# Tuning a nanobody against PncC

The surface this nanobody covers is a patch of helices and adjoining loops on nicotinamide-nucleotide amidohydrolase PncC from Alphaproteobacteria. All structures and binding effects described here are computed, and none has been measured.

Target sequence: MTDILYLKERARVLIARYAEKDLKIATAESCTGGLLAGLLTEVPGSSAVLDRGFVTYSNEAKHEMIGVPVDLLVSYGAVSSEVAMAMASGAHFCSNADVAISITGIAGPDGGTKDKPVGLVYFGLAHGKTEAKHVQCFFENTGRDGIRFQALVQALELLENFIENT

Starting nanobody (VHH): ELQLVESGGGLVQAGGSLTVSCAASGRTSSIVLMGWSRQAPGKERELVAVILGGGNTKYADTVKGRFTISRDNAKNTLYLQMNSLKPEDTAMYYCAASLLVSYDFDYWGQGTQVTVSG

Folding the sequences together gives this model.
């Protein structure tokens, strides 16, 4: 059972911590469709922390909005570590954020293959002038809503770990 | 091999306007990000403006509202229209390009000098 109250409480704490450190977030979302940005903006005072969100659902949008190289999309596909890192780098460059997070994956029910099954989700994280990092997750296929929920939990965890380690 | 050649620099009076150009040749279809940086004597290179392949732009605060970056994809040419020029805008202006969206550009031109007098 998804627990939206759990996500909202984690988001509230996250926003408070980022605001205290004067750090801003940008998001680039594909399979989550803007749900991460929506979750963050549920929190009163989030305007001090969330700089902007990019919903780059199509490959064209990934290239046009945040500059994901076409060669990466052709060579590795949208659901890949390479594209996740490029999405995060693009969102960071195209924003005033201190950290940018990206999400690209296969939420289902269709779109999976043997090599890239439903539940495969990549995350990118970019900050400063360093090369972006990625995380690969294989979420249990609990349906489209369940996979998107698990992706939001992972995204919050990555943003939490970022401020713990800075 | 991707090459970038700037032109159009010169001497201009304060309050005047000038357009600099950058011709790109070689593997231009792989360019994701182009931009202009400038370096005044004794100062570090400063990013002035950038443009993505999709047309999105970003400007340094010091030039916002006065400078306009644009790109003609058919001619593989990048432009910087500089209006309301100030002596502080005096610098060598460099065209830059990257195959990725990053703060570090992979390719640079040799630069064109802009000098604002008065």

Residues are numbered sequentially along each chain, not by an antibody scheme. The target patch takes in H63 to G67, P69, D71, L72, S89, G90, H92 to S95, and K129. Each candidate is compared with its parent, the best design so far. The first parent, the starting nanobody, cannot be placed on the target with confidence.

## 1. V101W

What does a bulky tryptophan do in place of the binder's V101, in CDR3?

Prediction: V101W ranks about the same as the parent and is not kept. Neither design has a dependable position on the target, so there are no contacts to compare.

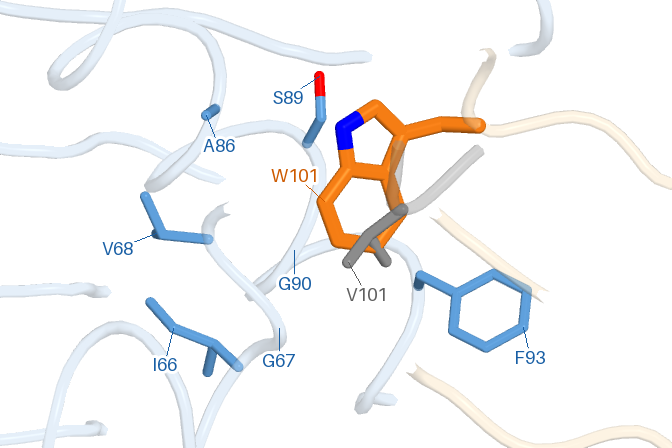
V101W, with the old side chain in gray, the new one in orange, and target residues including G67, S89 and F93 in blue. Throughout, dashed lines are the polar contacts of just the one model drawn; the discussion ignores those that don't recur across predictions.

## 2. L52Y

How does tyrosine fare in place of the binder's L52, in CDR2?

Prediction: L52Y underperforms in silico, so leucine stays. The mutation adds an aromatic ring and a hydroxyl, but the binding mode remains too uncertain to explain the loss.

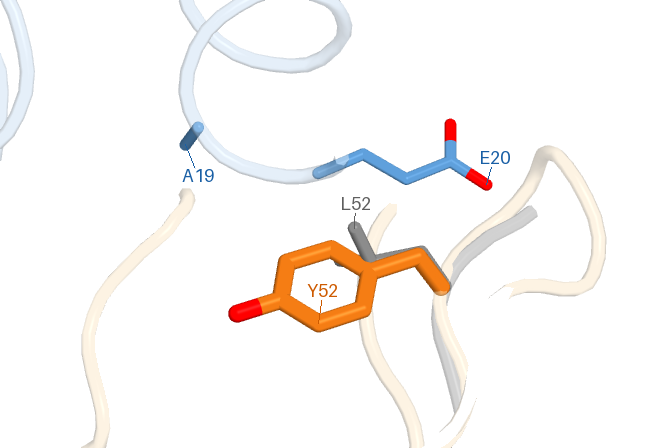
L52Y near target A19 and E20, with the old binder laid onto the new pose.

## 3. L99I

Does it matter if the binder's L99, in CDR3, becomes its isomer isoleucine?

Prediction: L99I is predicted to be harmless but no help, and the parent stands. Moving the side chain's branch point leaves the nanobody's placement unresolved.

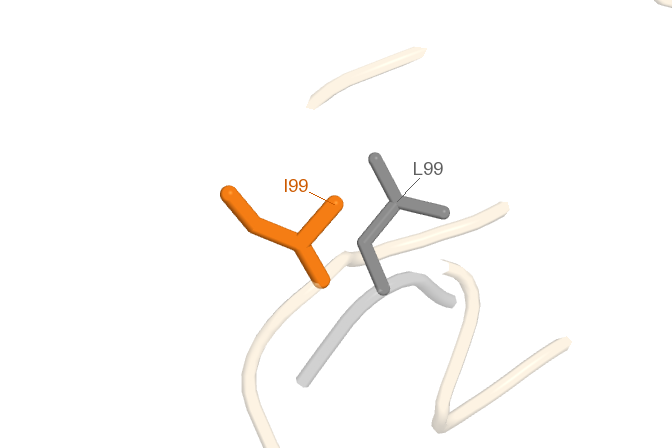
L99I, with no target residue close enough to be drawn.

## 4. S102I

What if the small, polar S102 in CDR3 becomes a hydrophobic isoleucine?

Prediction: The ranking is essentially unchanged, and S102I is set aside. The extra nonpolar surface brings no reliable binding mode.

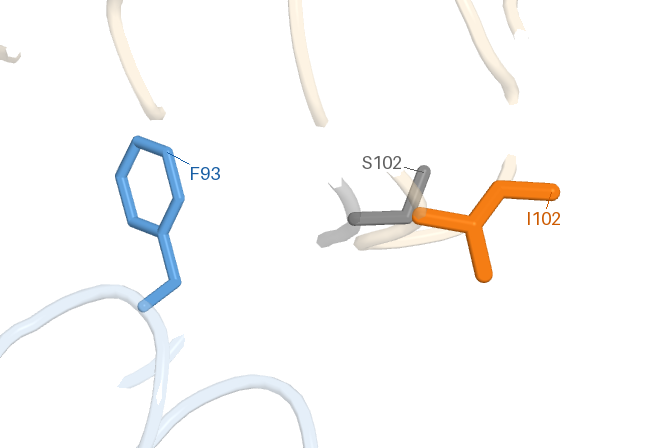
S102I, shown with target F93.

## 5. L52F

How does phenylalanine, a ring without a hydroxyl, do at binder position 52?

Prediction: L52F ranks worse and is dropped. Since tyrosine also loses, the ring's size or shape may be the trouble, though there are no trustworthy contacts to confirm it.

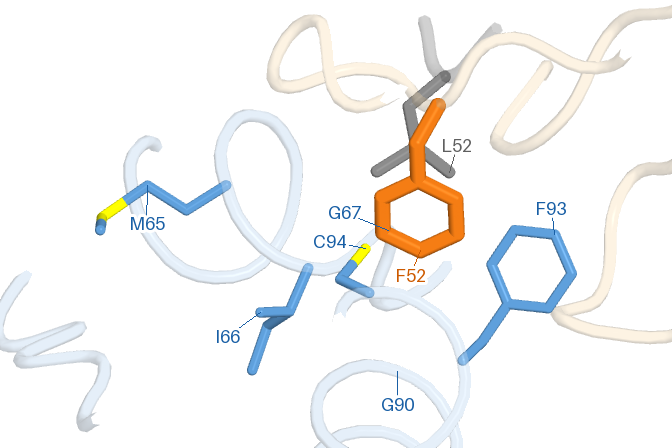
L52F amid target residues including I66, G67, F93 and C94.

## 6. V101Y

What happens when the binder's V101 becomes tyrosine?

Prediction: V101Y is expected to be a weaker binder, so the starting design remains the parent. With neither design reliably placed, it is unclear why tyrosine loses ground where tryptophan does not.

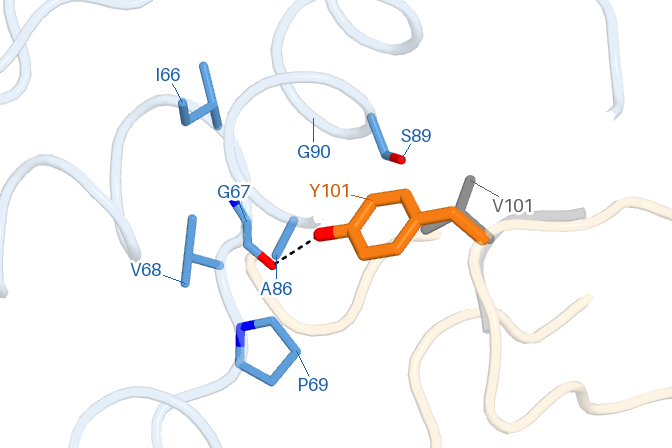
V101Y near target G67, P69 and S89, with the old binder laid onto the new pose.

## 7. G54N

What comes of giving G54, in CDR2, an asparagine side chain?

Prediction: G54N ranks far better and becomes the parent. The nanobody now has a credible position on the target, in which N54 hydrogen-bonds to the backbone of target M65. Asparagine's amide can both donate and accept hydrogen bonds, which suits exposed backbone. This bond may anchor the loop, and replacing a flexible glycine may also steady it.

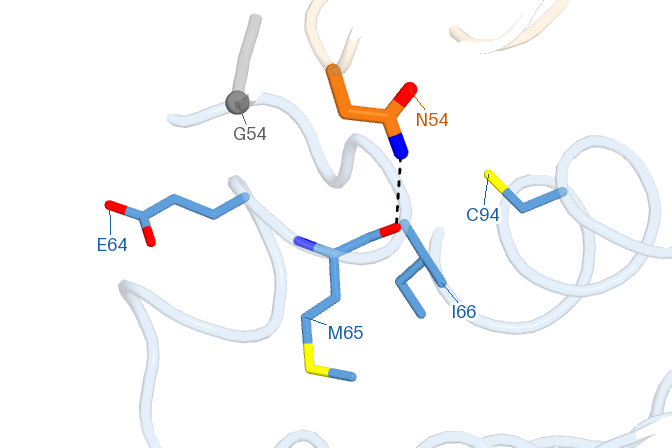
G54N beside target E64, M65, I66 and C94.

## 8. S29F

How does the design respond to phenylalanine in place of S29, in CDR1?

Prediction: S29F is predicted to be helpful and is carried forward. The serine has no consistent contact with the target, while F29 just grazes target D71. So faint a contact does not explain the gain well.

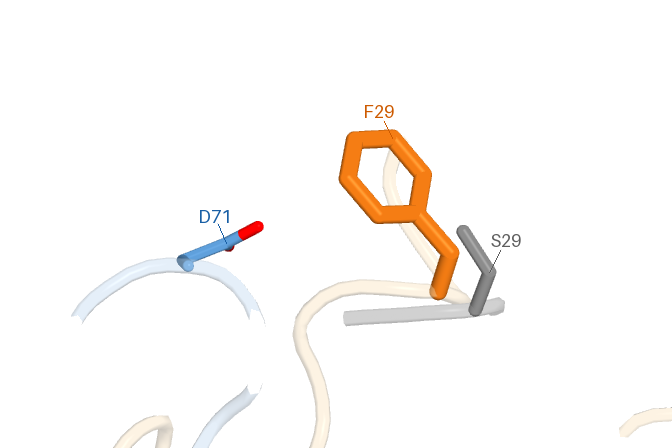
S29F, shown with target D71.

## 9. K58S

What if the long, charged K58 in CDR2 is shortened to serine?

Prediction: K58S is predicted to destabilize the complex greatly, and lysine stays. In the parent, K58 lies against target F93 and hydrogen-bonds to the backbone of target S95. With serine, the binding mode becomes uncertain. Lysine offers both a hydrocarbon stem and a polar tip, and serine is probably too short to stand in for either.

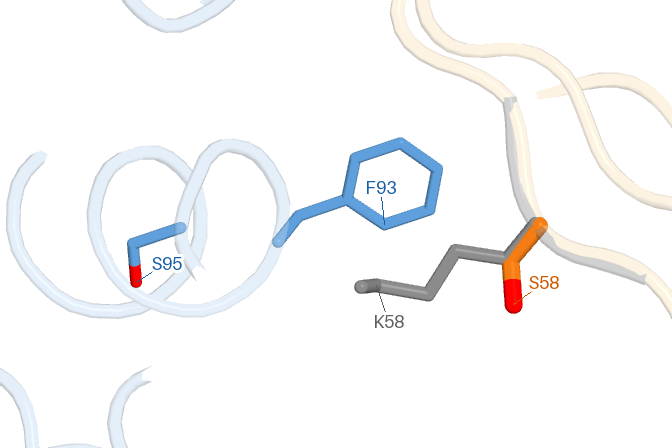
K58S near target F93 and S95, with the variant laid onto the parent's pose.

## 10. L52V

How does the smaller valine compare with leucine at binder position 52?

Prediction: L52V ranks far worse and is discarded. L52 rests against target G67 and F93, whereas the valine design has no well-defined placement. Valine is also hydrophobic, but it likely lacks the reach to fill this space.

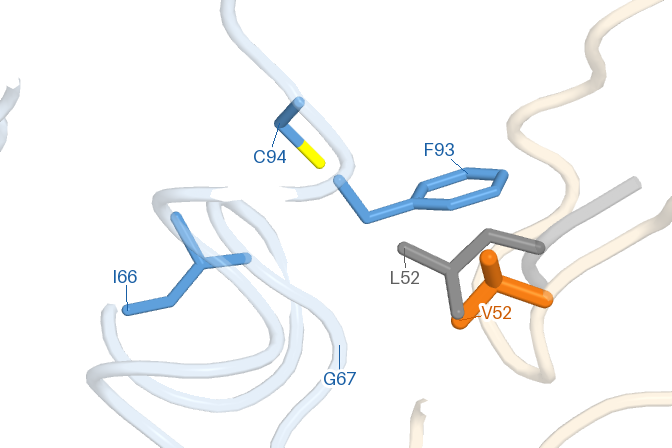
L52V with target I66, G67, F93 and C94.

## 11. N56I

What does swapping the polar N56 in CDR2 for isoleucine do?

Prediction: N56I outperforms the parent in silico and is kept. Both residues sit against target F93 and C94, so the partners stay the same. A hydrocarbon side chain plausibly suits these nonpolar neighbors better than an amide, which is costly to pull out of water.

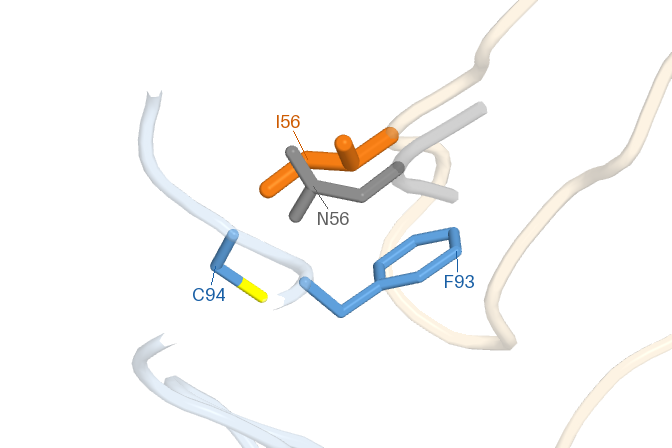
N56I beside target F93 and C94.

## 12. V32L

What follows when V32, in CDR1, grows by one carbon to leucine?

Prediction: V32L is expected to be a much weaker binder, so valine stays. V32 contacts target G67 and P69, but L32 keeps only P69, and the nanobody shifts.

Binder N54 loses its hydrogen bond to the target M65 backbone, instead leaning on target H63 and bonding to its backbone. Binder V101 gains a backbone hydrogen bond to target S89 but leaves target G67 and G90. The longer side chain seems to push the interface into a poorer fit.

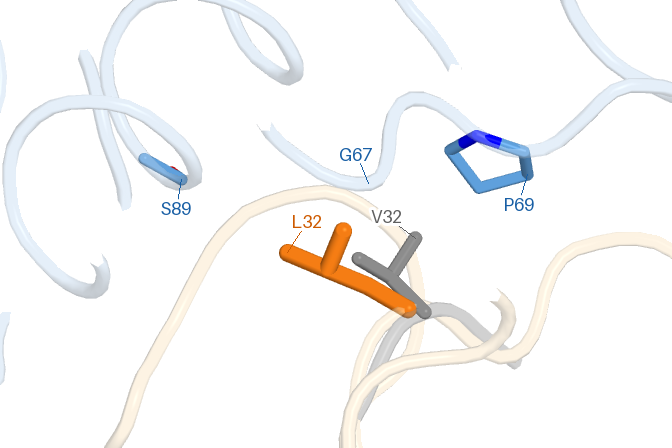
V32L near target G67, P69 and S89, with the old binder laid onto the new pose.

## 13. L52W

What does tryptophan, the largest side chain, do at binder position 52?

Prediction: L52W is predicted to be very harmful and is rejected. In this parent L52 presses on target F93, and with tryptophan the nanobody can no longer be placed reliably. Three aromatics and the smaller valine all lose here, which suggests a space fitted to leucine's size and shape.

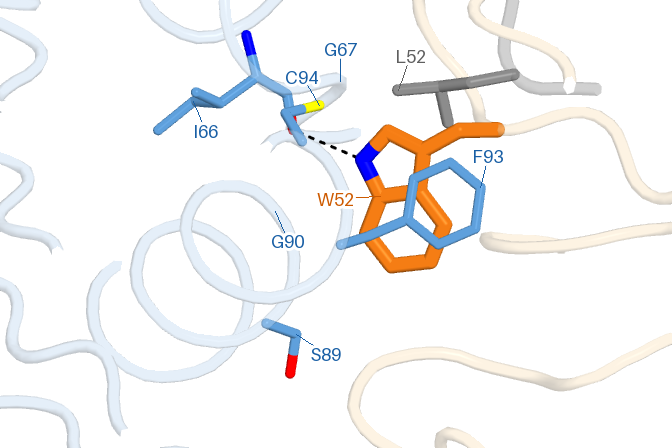
L52W amid target residues including G67, G90, F93 and C94.

## 14. V101L

How does leucine fare in place of the binder's V101?

Prediction: V101L underperforms by a wide margin in silico, and valine is retained. V101 nestles against target G67, S89, G90 and F93. L101 keeps only S89, to which its backbone also hydrogen-bonds, and binder N54 again trades the backbone of target M65 for that of H63. Glycines let a partner approach closely, and valine's shape may use that opening better than leucine's.

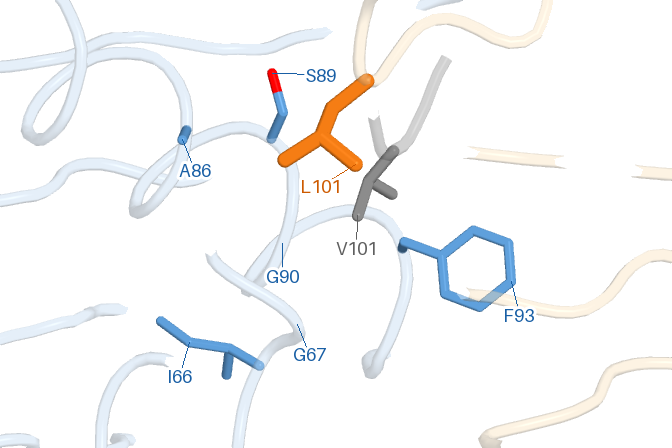
V101L with target residues including G67, S89, G90 and F93.

## 15. G53S

What if G53, next to N54 in CDR2, becomes serine?

Prediction: G53S is predicted to stabilize the complex, and this candidate becomes the parent. Glycine makes no persistent contact, while S53 lightly brushes target H63 and G67. Those touches are a thin explanation, and a less flexible loop may contribute.

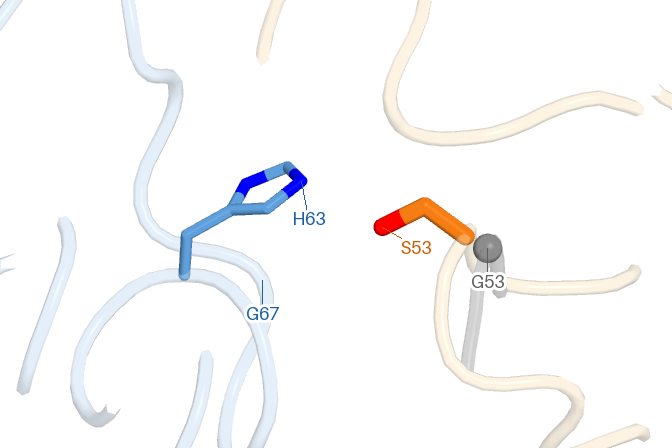
G53S beside target H63 and G67.

## 16. I56G

What is the effect of removing the side chain at binder position 56?

Prediction: I56G ranks worse, so isoleucine stays. I56 lies against target F93 and C94, whereas glycine only skims F93. Together with N56I, this suggests that the position rewards nonpolar bulk.

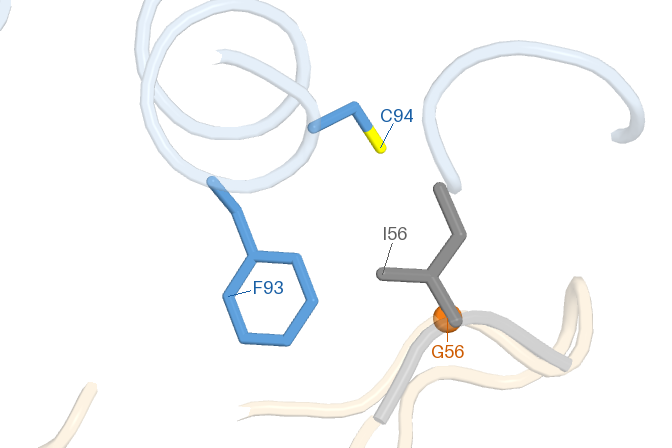
I56G, shown with target F93 and C94.

## 17. L33I

Does it matter if L33, in CDR1, becomes isoleucine?

Prediction: L33I is expected to be a far weaker binder and is not adopted. Both isomers contact target F93, and binder N54 even gains a hydrogen bond to the backbone of target E64. The contacts do not account for this loss.

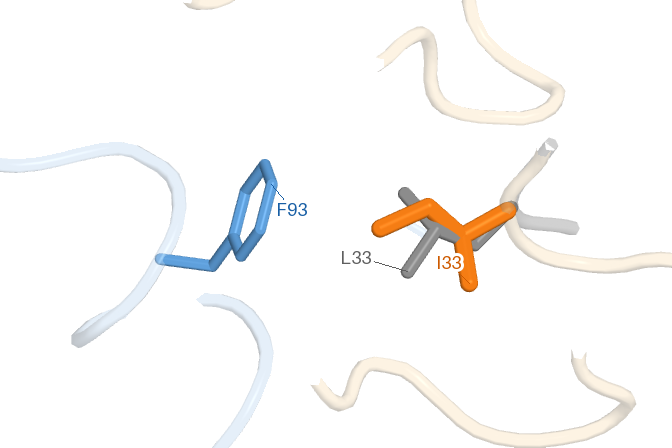
L33I beside target F93.

## What this target wants from a binder

The best design is S29F+G53S+G54N+N56I. It ranks far better than the start, and its interface is predicted with moderate confidence.

Final sequence: ELQLVESGGGLVQAGGSLTVSCAASGRTFSIVLMGWSRQAPGKERELVAVILSNGITKYADTVKGRFTISRDNAKNTLYLQMNSLKPEDTAMYYCAASLLVSYDFDYWGQGTQVTVSG

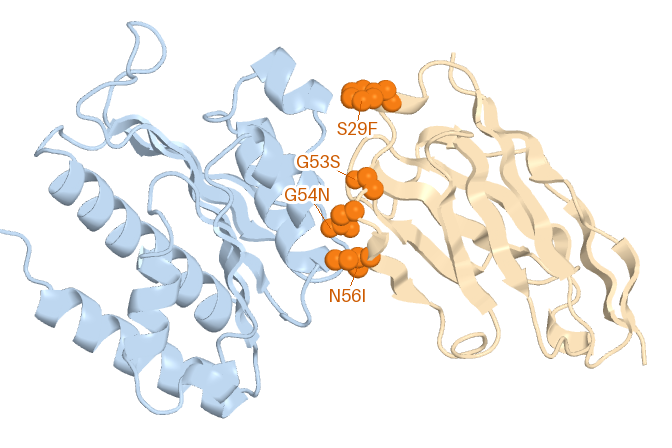
The final complex, with the target in pale blue, the binder in pale orange, and the side chains that differ from the start as orange spheres.

The predictions favor a binder that surrounds target F93, using L33, V50, L52, I56, K58, V101 and Y103. Binder I56 also meets target C94, V101 meets target G67 and S89, and Y103 meets target K129. Nearby, binder V32 rests on target P69.

Hydrogen bonds complete the modelled interface. Binder N54 bonds to the backbone of target M65, and binder S30 to target D71. Binder K58 bonds to the target backbone too, at F93 in the final model.

The favored binder side chains are an amide at 54, a hydrophobe such as isoleucine at 56, and the long lysine at 58. Phenylalanine at 29 and serine at 53 are also preferred, for less clear reasons.

The predictions argue against cutting back binder positions 56 or 58, and against aromatics or valine in place of L52. They also favor leaving V32, L33 and V101 alone, since even conservative swaps there rank far worse, despite forming new hydrogen bonds.